# Antibody Fv mutants against Protein yippee-like

The target is Protein yippee-like, from Mesangiospermae: MGRLFVITLEGSIYKCKHCQTHFSLADHIISKSFHCSHGRAYLFDKVVNVTVGAKEERMMMTGMHTVVDIFCVGCGSIVGWKYEAAHDKSQKYKEGKFILERFKVAGPDGSLYTVSHDDELGSDDEP

The starting Fv, numbered sequentially along each chain: VH: QITLKESGPTLVKPTQTLTLTCTFSGFSISSYGFGASWIRQPPGKALEWLASIALTDRKFYNPSLKSRLTVTKDTSKNQVVLTMTNMDPVDTATYYCARSMIGPLDYWGQGTLVTVSS VL: DIQMTQSPSSLSTSVGDRVTITCRASQDITFSLAWYQQKPGKAPKLLIYDATSLQSGVASRFSGSGSGTDFTFTISSLQPEDVATYFCQQYNSYPYTFGQGTKLEIK

This is the structural model for those sequences.
């Protein structure tokens, strides 16, 4: 009766680490190379089962962007952001795309991100 | 203002079943951003997570206690309910409910002391 | 289960002093760590989440740092109202676990 509409995905699923709500598929990953203040992040073409916050302008390593934070519908955890606009022409490929922070999600094999394992060599896919 | 309040018995006998109710005010448990957890604190000891329930009704239990715990929600009463079976004197603790499935538990109830004795 | 170890177990210092409390996780918990304040007879209050993020409405003298297994909580200038027990909590994986706490007192 009070159930929210929650989409169930099939395939290689990325999901909320905490409540297991499905967010996206491995096939929707555009880039695994983003490094943010909370470590590794993946850029996805499609993400489901999230709500959005207010639009914010955010100065990032690659210039000014307009973004909205995204929140898990199952538990309310902030899990990343969606790019609404990129002011630099070279960054326009991000528009309409989603960042999921790896420390907030579980991968398809149940794998969890760890801080100590990465070769974080100056990624060219900085936010 | 968001508040949570635990209610239920303060004294139970060994082997009895404890039922605690957490009533939310100022926030609907049917809203996006809902998640709830039950946590206990034995006198002078560390907090222990017991169970959590998501907006989607997915449930998570501390594995050491899973056979004894049930968490449910009643959206018509804006309540979350914990049931714990086969109570023992070692289960004497203050029991808290808190908002959020994940660890940042941003709103806590005042807590209720449950004593288990003969 | 991930064990959370806090240090020190108690601390006595003066108003205006810088206070530092540490929390060590037995496994990599990334940034999934919160710090709480608990005064006697009261429920815990969330201060810091995701290791470094200040909760809304919390004074800016409180801060958190670290990632992975080693985390630090800092009060930049101790105030009389900060007398409490402070504890960390990991939420990287189930079961979620808490540190035993650090009792903070004023000399």
């Amino acid at each position: 009766m009070g159930r929210l509409f929650v989409i169930t995905l099939e395939g290689s699923i990325y999901k909320c680490k905490h409540c297991q709500t499905h967010f996206s598929l491995a096939d929707h990953i555009i880039s695994k190379s983003f490094h943010c203040s909370h470590g590794r992040a993946y850029l996805f073409d499609k993400v489901v089962n999230v709500t959005v916050g207010a639009k914010e302008e955010r100065m990032m390593m690659t210039g000014m962007h307009t973004v909205v934070d995204i929140f898990c519908v199952g538990c309310g955890s902030i899990v990343g952001w969606k790019y609404e606009a990129a002011h630099d022409k070279s960054q326009k490929y991000k528009e309409g795309k989603f960042i999921l922070e790896r420390f907030k999600v579980a991968g398809p094999d149940g794998s969890l991100y760890t801080v100590s394992h990465d070769d974080e060599l100056g990624s060219d896919d900085e936010p | 203002q968001i508040t949570l309040k635990e209610s239920g018995p303060t004294l139970v006998k060994p082997t009895q079943t404890l039922t605690l109710t957490c009533t939310f005010s100022g926030f609907s448990i049917s809203s996006y951003g809902f998640g709830a957890s039950w946590i206990r604190q034995p006198p002078g000891k560390a907090l222990e997570w017991l169970a959590s329930i998501a907006l989607t009704d997915r449930k998570f239990y501390n594995p050491s206690l899973k056979s004894r715990l049930t968490v449910t929600k009643d959206t018509s009463k804006n309540q979350v309910v914990l049931t714990m079976t086969n109570m023992d004197p070692v289960d004497t603790a203050t029991y808290y409910c808190a908002r959020s499935m994940i660890g940042p538990l941003d709103y806590w109830g005042q807590g209720t002391l449950v004593t288990v004795s003969s | 289960d991930i064990q959370m170890t806090q240090s020190p177990s108690s601390l006595s210092t003066s108003v205006g002093d810088r206070v530092t409390i540490t929390c060590r996780a037995s496994q990599d918990i990334t940034f999934s760590l919160a710090w709480y304040q608990q005064k006697p007879g009261k429920a815990p209050k969330l201060l810091i989440y995701d290791a470094t993020s200040l909760q809304s409405g919390v004074a800016s003298r409180f801060s958190g740092s670290g990632s992975g297994t080693d985390f630090t909580f800092t009060i930049s200038s101790l105030q009389p109202e900060d007398v409490a027990t402070y504890f960390c909590q990991q939420y990287n994986s189930y079961p979620y676990t808490f540190g035993q706490g650090t009792k903070l007192e004023i000399k």

All structures and binding outcomes here come from computed models of the interface, not from measurements.

## Heavy CDR2 and the light-chain loops

What does heavy L55R do, given that Leu55 rests against target Leu4 and shares a backbone hydrogen bond with target Gly74? Predicted binding is greatly reduced relative to the parent, the best design so far. The mutant cannot be placed reliably on the target, but a long, charged side chain probably suits this nonpolar contact poorly.

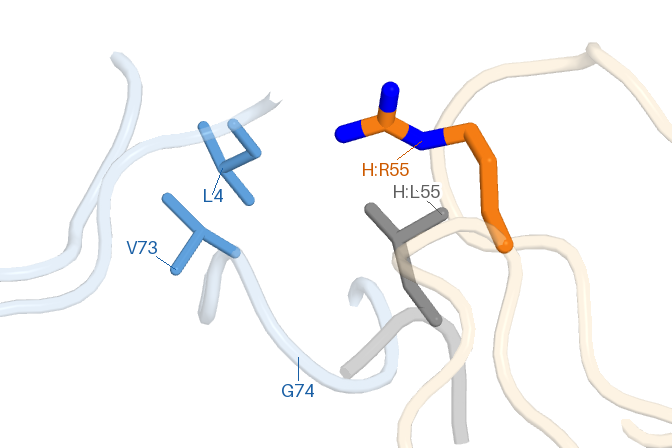
Heavy L55R beside target Leu4, Val73 and Gly74, with the old side chain gray, the new one orange and target residues blue. Each close-up shows one of several predicted models, with close polar atoms joined by dashes; some don't hold up in repeat predictions, and the text doesn't count them.

Light Asp50 forms a salt bridge with target Lys104, touches Phe103 and hydrogen-bonds through its backbone to His38, so how does D50Q fare? It is a poorer predicted binder. Its pose is uncertain, though the likely cost is the salt bridge, since glutamine is polar but uncharged.

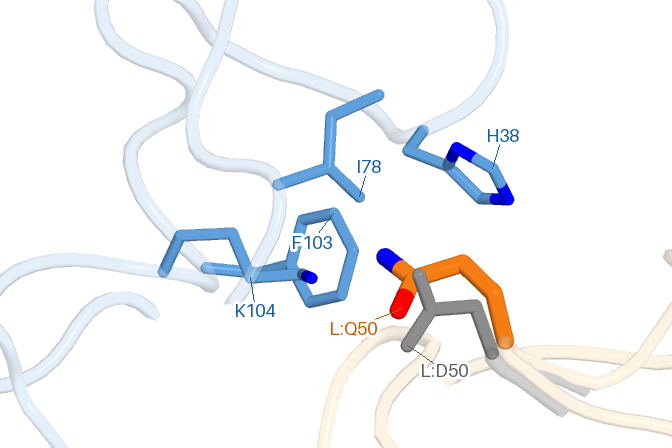
Light D50Q laid onto the parent's pose, near target His38, Phe103 and Lys104.

What if light F31Y and N92G come together, where Phe31 contacts target His38, Phe103 and Val115, and Asn92 hydrogen-bonds to target Lys17? The pair is predicted to be deleterious, and no dependable pose emerges. Glycine has no amide side chain to offer the lysine, which may matter, but this mutant does not separate the two changes.

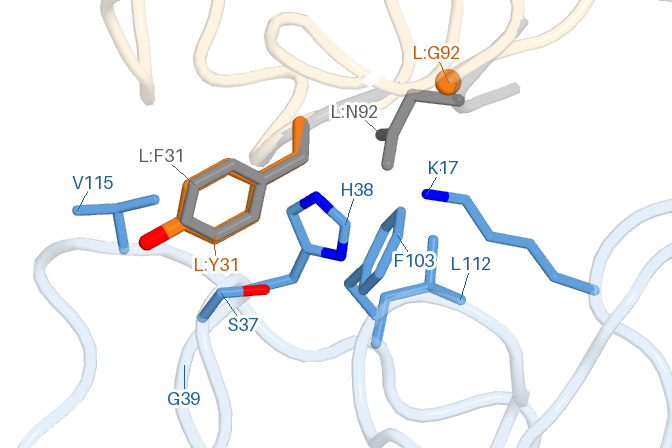
Light F31Y and N92G with target Lys17, His38, Phe103 and Val115.

Heavy Arg58 lies against target Gln20, so what follows from R58L? Predicted binding falls sharply. The new contacts are unclear, but leucine plausibly lacks the reach and polarity to partner a glutamine.

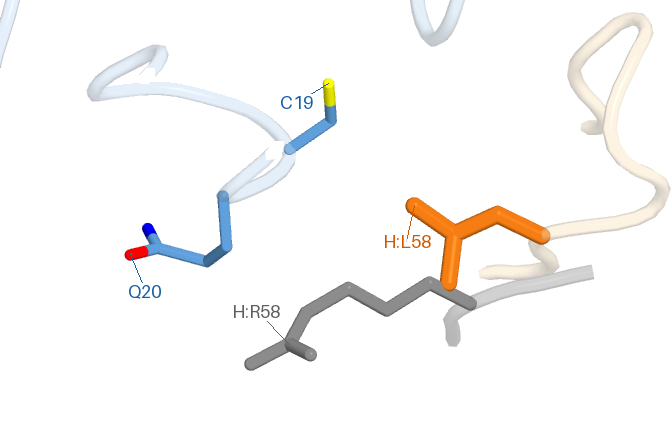
Heavy R58L next to target Cys19 and Gln20.

How does light D50Y compare, putting a ring in place of the aspartate that meets target His38, Phe103 and Lys104? This mutant is a much poorer predicted binder than the parent, with no trustworthy pose. Like glutamine, tyrosine removes the negative charge, and its bulk may also crowd the site.

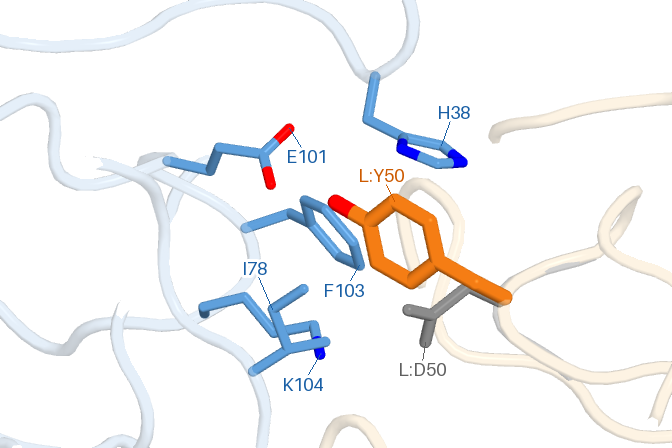
Light D50Y overlaid on the parent's pose, with target His38, Glu101, Phe103 and Lys104.

What comes of pairing heavy G33S with light F31T, when Gly33 only grazes target Cys75 and Gly76, and Phe31 sits against target His38, Phe103 and Val115? The combination is predicted to be strongly deleterious. The complex is too uncertain to interpret, and the cause could be the lost aromatic ring, a side chain added where glycine had none, or both.

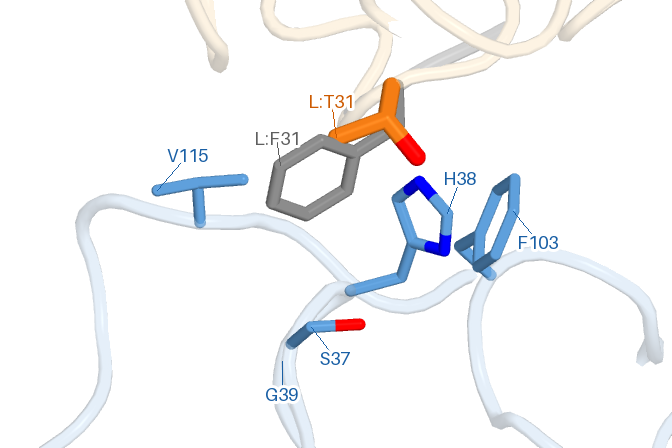
Light F31T placed on the parent's pose, among target His38, Phe103 and Val115.

And light F31L alone, at that same contact with target His38, Phe103 and Val115? Predicted binding is greatly reduced, and the mutant has no reliable placement. Leucine is still hydrophobic, so the patch seems to call specifically for a broad, flat ring.

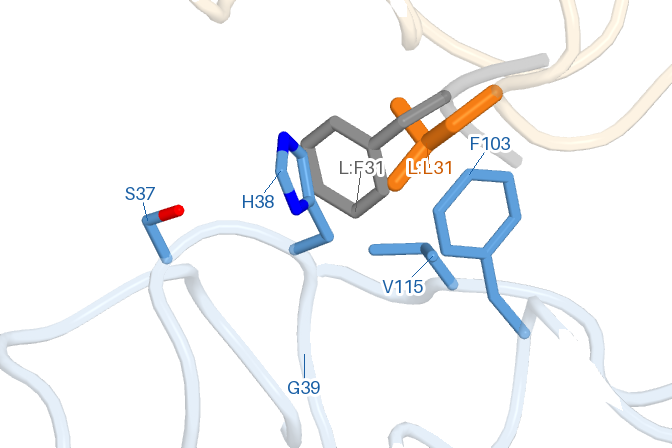
Light F31L facing target His38, Phe103 and Val115.

## The heavy chain beside target Cys19 and Cys75

Heavy Ala54 makes only slight contact with target Cys19 and Gly74, so what does A54Y do? It gives a better predicted binder, which becomes the parent. Tyr54 packs against target Cys19 and Cys75, while heavy Met101 gives up its packing on those residues, and heavy Gly33 gains a backbone hydrogen bond with target Val73. The ring probably fills space that alanine leaves open.

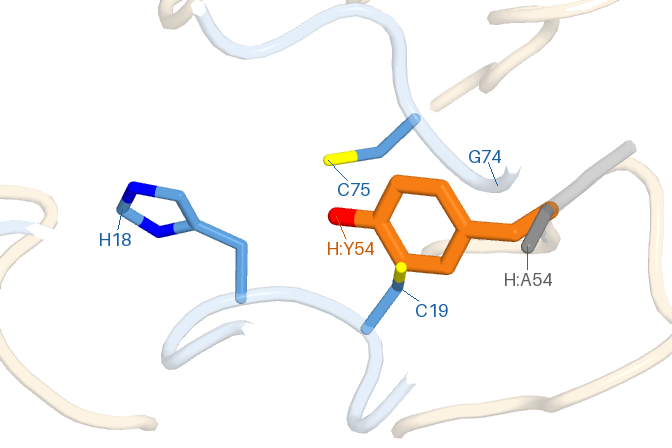
Heavy A54Y with target His18, Cys19, Gly74 and Cys75.

What about heavy Y54F with heavy S100G, altering the tyrosine on target Cys19 and Cys75 and a serine that just brushes Cys75? Predicted binding drops far below the parent's. Phe54 contacts target His18, Cys19, Gly74 and Cys75, and Gly100 still brushes Cys75, so the contacts do not explain the loss. The missing tyrosine hydroxyl or a looser heavy CDR3 could be responsible.

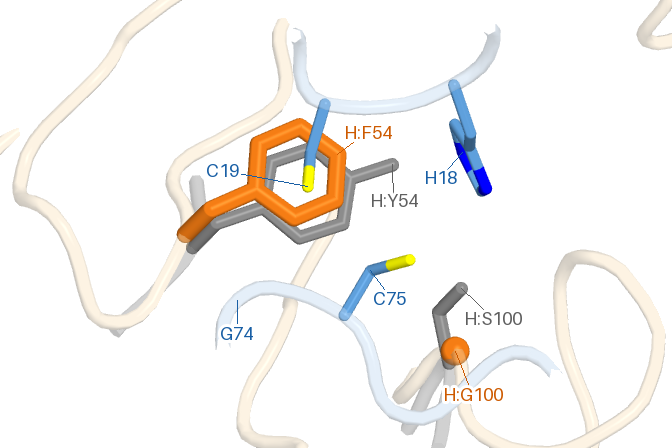
Heavy Y54F and S100G near target His18, Cys19, Gly74 and Cys75.

## The CDR3 loops at target His18 and Gly76

Light Tyr96 hydrogen-bonds to target His18, so what is the effect of Y96N? Predicted binding is essentially unchanged, and the parent is kept. Asn96 scarcely reaches the histidine, which suggests that this hydrogen bond is dispensable.

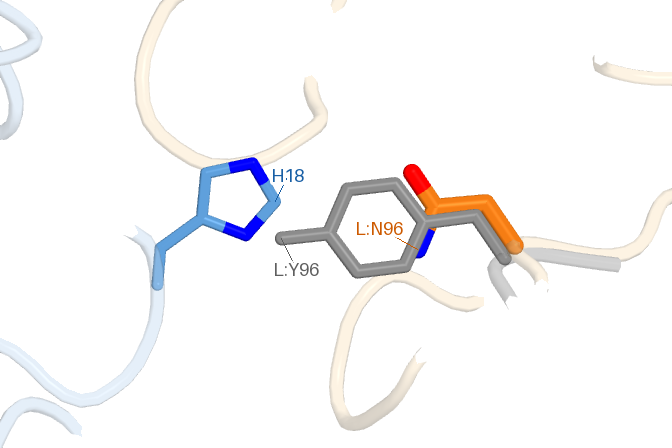
Light Y96N beside target His18.

How does light Y96F fare, removing only the hydroxyl that bonds to target His18? It is predicted to be strongly deleterious. Phe96 hardly contacts the histidine, although light Tyr94 now packs against it. The lost bond alone cannot account for this, because asparagine loses it too. Perhaps the site accepts polar groups but not a wholly nonpolar ring.

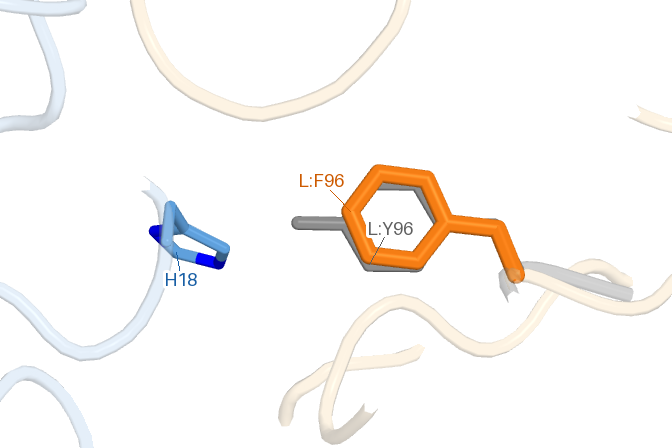
Light Y96F and target His18.

What does heavy M101F do, now that Met101 only skims target Cys75 and Gly76? The change is predicted to be neutral and is not carried forward. Phe101 lies on target Gly76, light Ser67 meets target Val115, and light Tyr94 packs against target His18. Extra contacts evidently need not improve predicted binding.

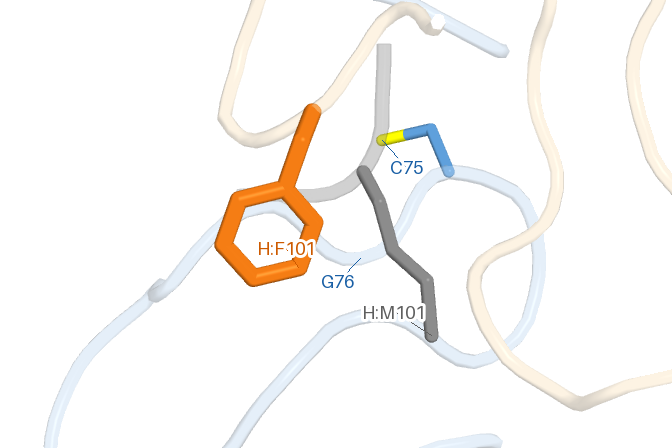
Heavy M101F by target Cys75 and Gly76.

## Light CDR1 and the neighboring CDR3 loops

What happens with light T30S plus F31Y, when the parent's Thr30 touches target Phe103 and Tyr113, and its Phe31 touches target His38 and Phe103? Predicted binding is improved, and both changes pass into the parent. Ser30 keeps only the Tyr113 contact, while Tyr31 holds His38 and Phe103 and also reaches target Val115. Neither change can be credited alone, but the result fits a preference for a ring at light position 31. It also casts suspicion on N92G in the earlier pairing with F31Y.

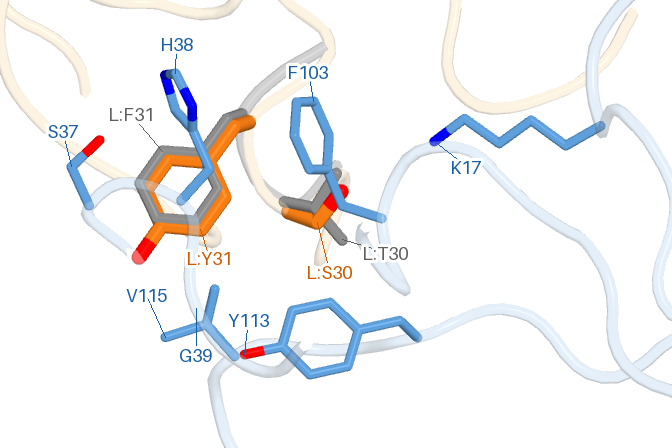
Light T30S and F31Y among target His38, Phe103, Tyr113 and Val115.

Light Asn92 still hydrogen-bonds to target Lys17, so what does N92L bring? The mutant is a far poorer predicted binder, and its position on the target is uncertain. Leucine is close to asparagine in size but cannot accept a hydrogen bond with its side chain, which points to a need for polarity here.

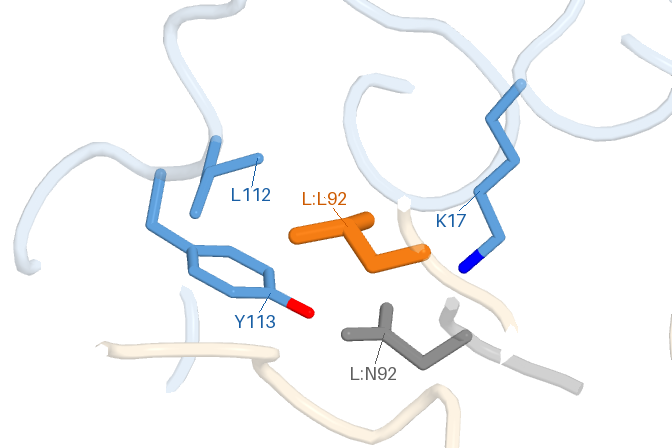
Light N92L near target Lys17, Leu112 and Tyr113.

What is the effect of heavy I102G, where the parent's Ile102 makes only glancing contact with target Cys75, Gly76 and Ser77? Predicted binding is greatly improved, and this mutant becomes the parent. Gly102 forms a backbone-to-backbone hydrogen bond with target Cys75. Heavy Tyr54 adds contact with target His18, and heavy Leu55 packs against target Gly74 and regains its backbone bond there, while light Tyr91 loses its backbone bond to target His18. Removing the branched side chain probably lets the loop bend and settle closer to the target.

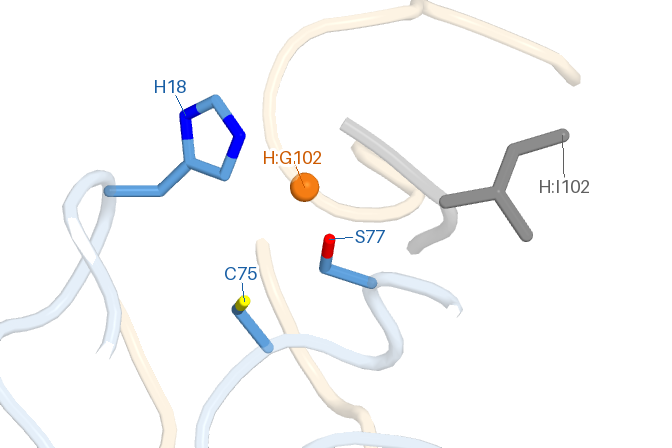
Heavy I102G, with the previous parent laid onto the new pose, near target His18, Cys75 and Ser77.

What if light N92W puts an indole in place of the amide that bonds to target Lys17? Predicted binding is much reduced, and no credible pose is found. Tryptophan may be too large, and like glycine and leucine it offers the lysine no side-chain oxygen.

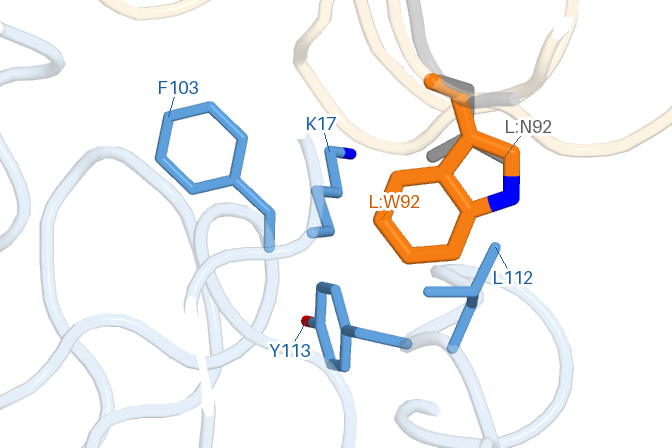
Light N92W superimposed on the parent's pose, with target Lys17, Phe103, Leu112 and Tyr113.

## The whole interface

The best design carries heavy A54Y and I102G with light T30S and F31Y, and is a far better predicted binder than the start.

Its sequence is: VH: QITLKESGPTLVKPTQTLTLTCTFSGFSISSYGFGASWIRQPPGKALEWLASIYLTDRKFYNPSLKSRLTVTKDTSKNQVVLTMTNMDPVDTATYYCARSMGGPLDYWGQGTLVTVSS VL: DIQMTQSPSSLSTSVGDRVTITCRASQDISYSLAWYQQKPGKAPKLLIYDATSLQSGVASRFSGSGSGTDFTFTISSLQPEDVATYFCQQYNSYPYTFGQGTKLEIK

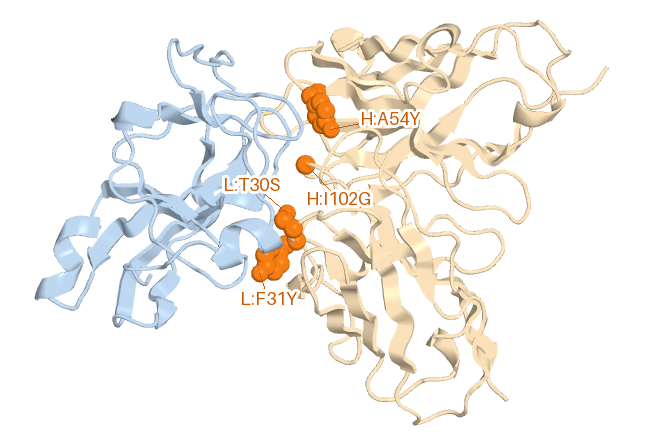
The whole final complex, with the target pale blue, the binder pale orange and the side chains that differ from the start as orange spheres.

What does this target want from a binder? On the heavy chain, the predictions favor a close fit along target Val73, Gly74 and Cys75, with backbone hydrogen bonds from Gly33, Leu55 and Gly102 respectively. They favor glycine over isoleucine at heavy 102, tyrosine at heavy 54 against target His18, Cys19 and Cys75, nonpolar leucine at heavy 55 beside target Leu4, and long, polar arginine at heavy 58 for target Gln20.

On the light chain, they favor an aromatic ring at 31 against target His38, Phe103 and Val115, negatively charged aspartate at 50 for target Lys104, and asparagine at 92 for target Lys17. Light 96 tolerates tyrosine or asparagine, and heavy 101 methionine or phenylalanine.

The predictions argue against arginine at heavy 55, leucine at heavy 58, and heavy Y54F combined with S100G. On the light chain, they disfavor losing the ring at 31, the charge at 50 or the amide at 92, and placing phenylalanine at 96.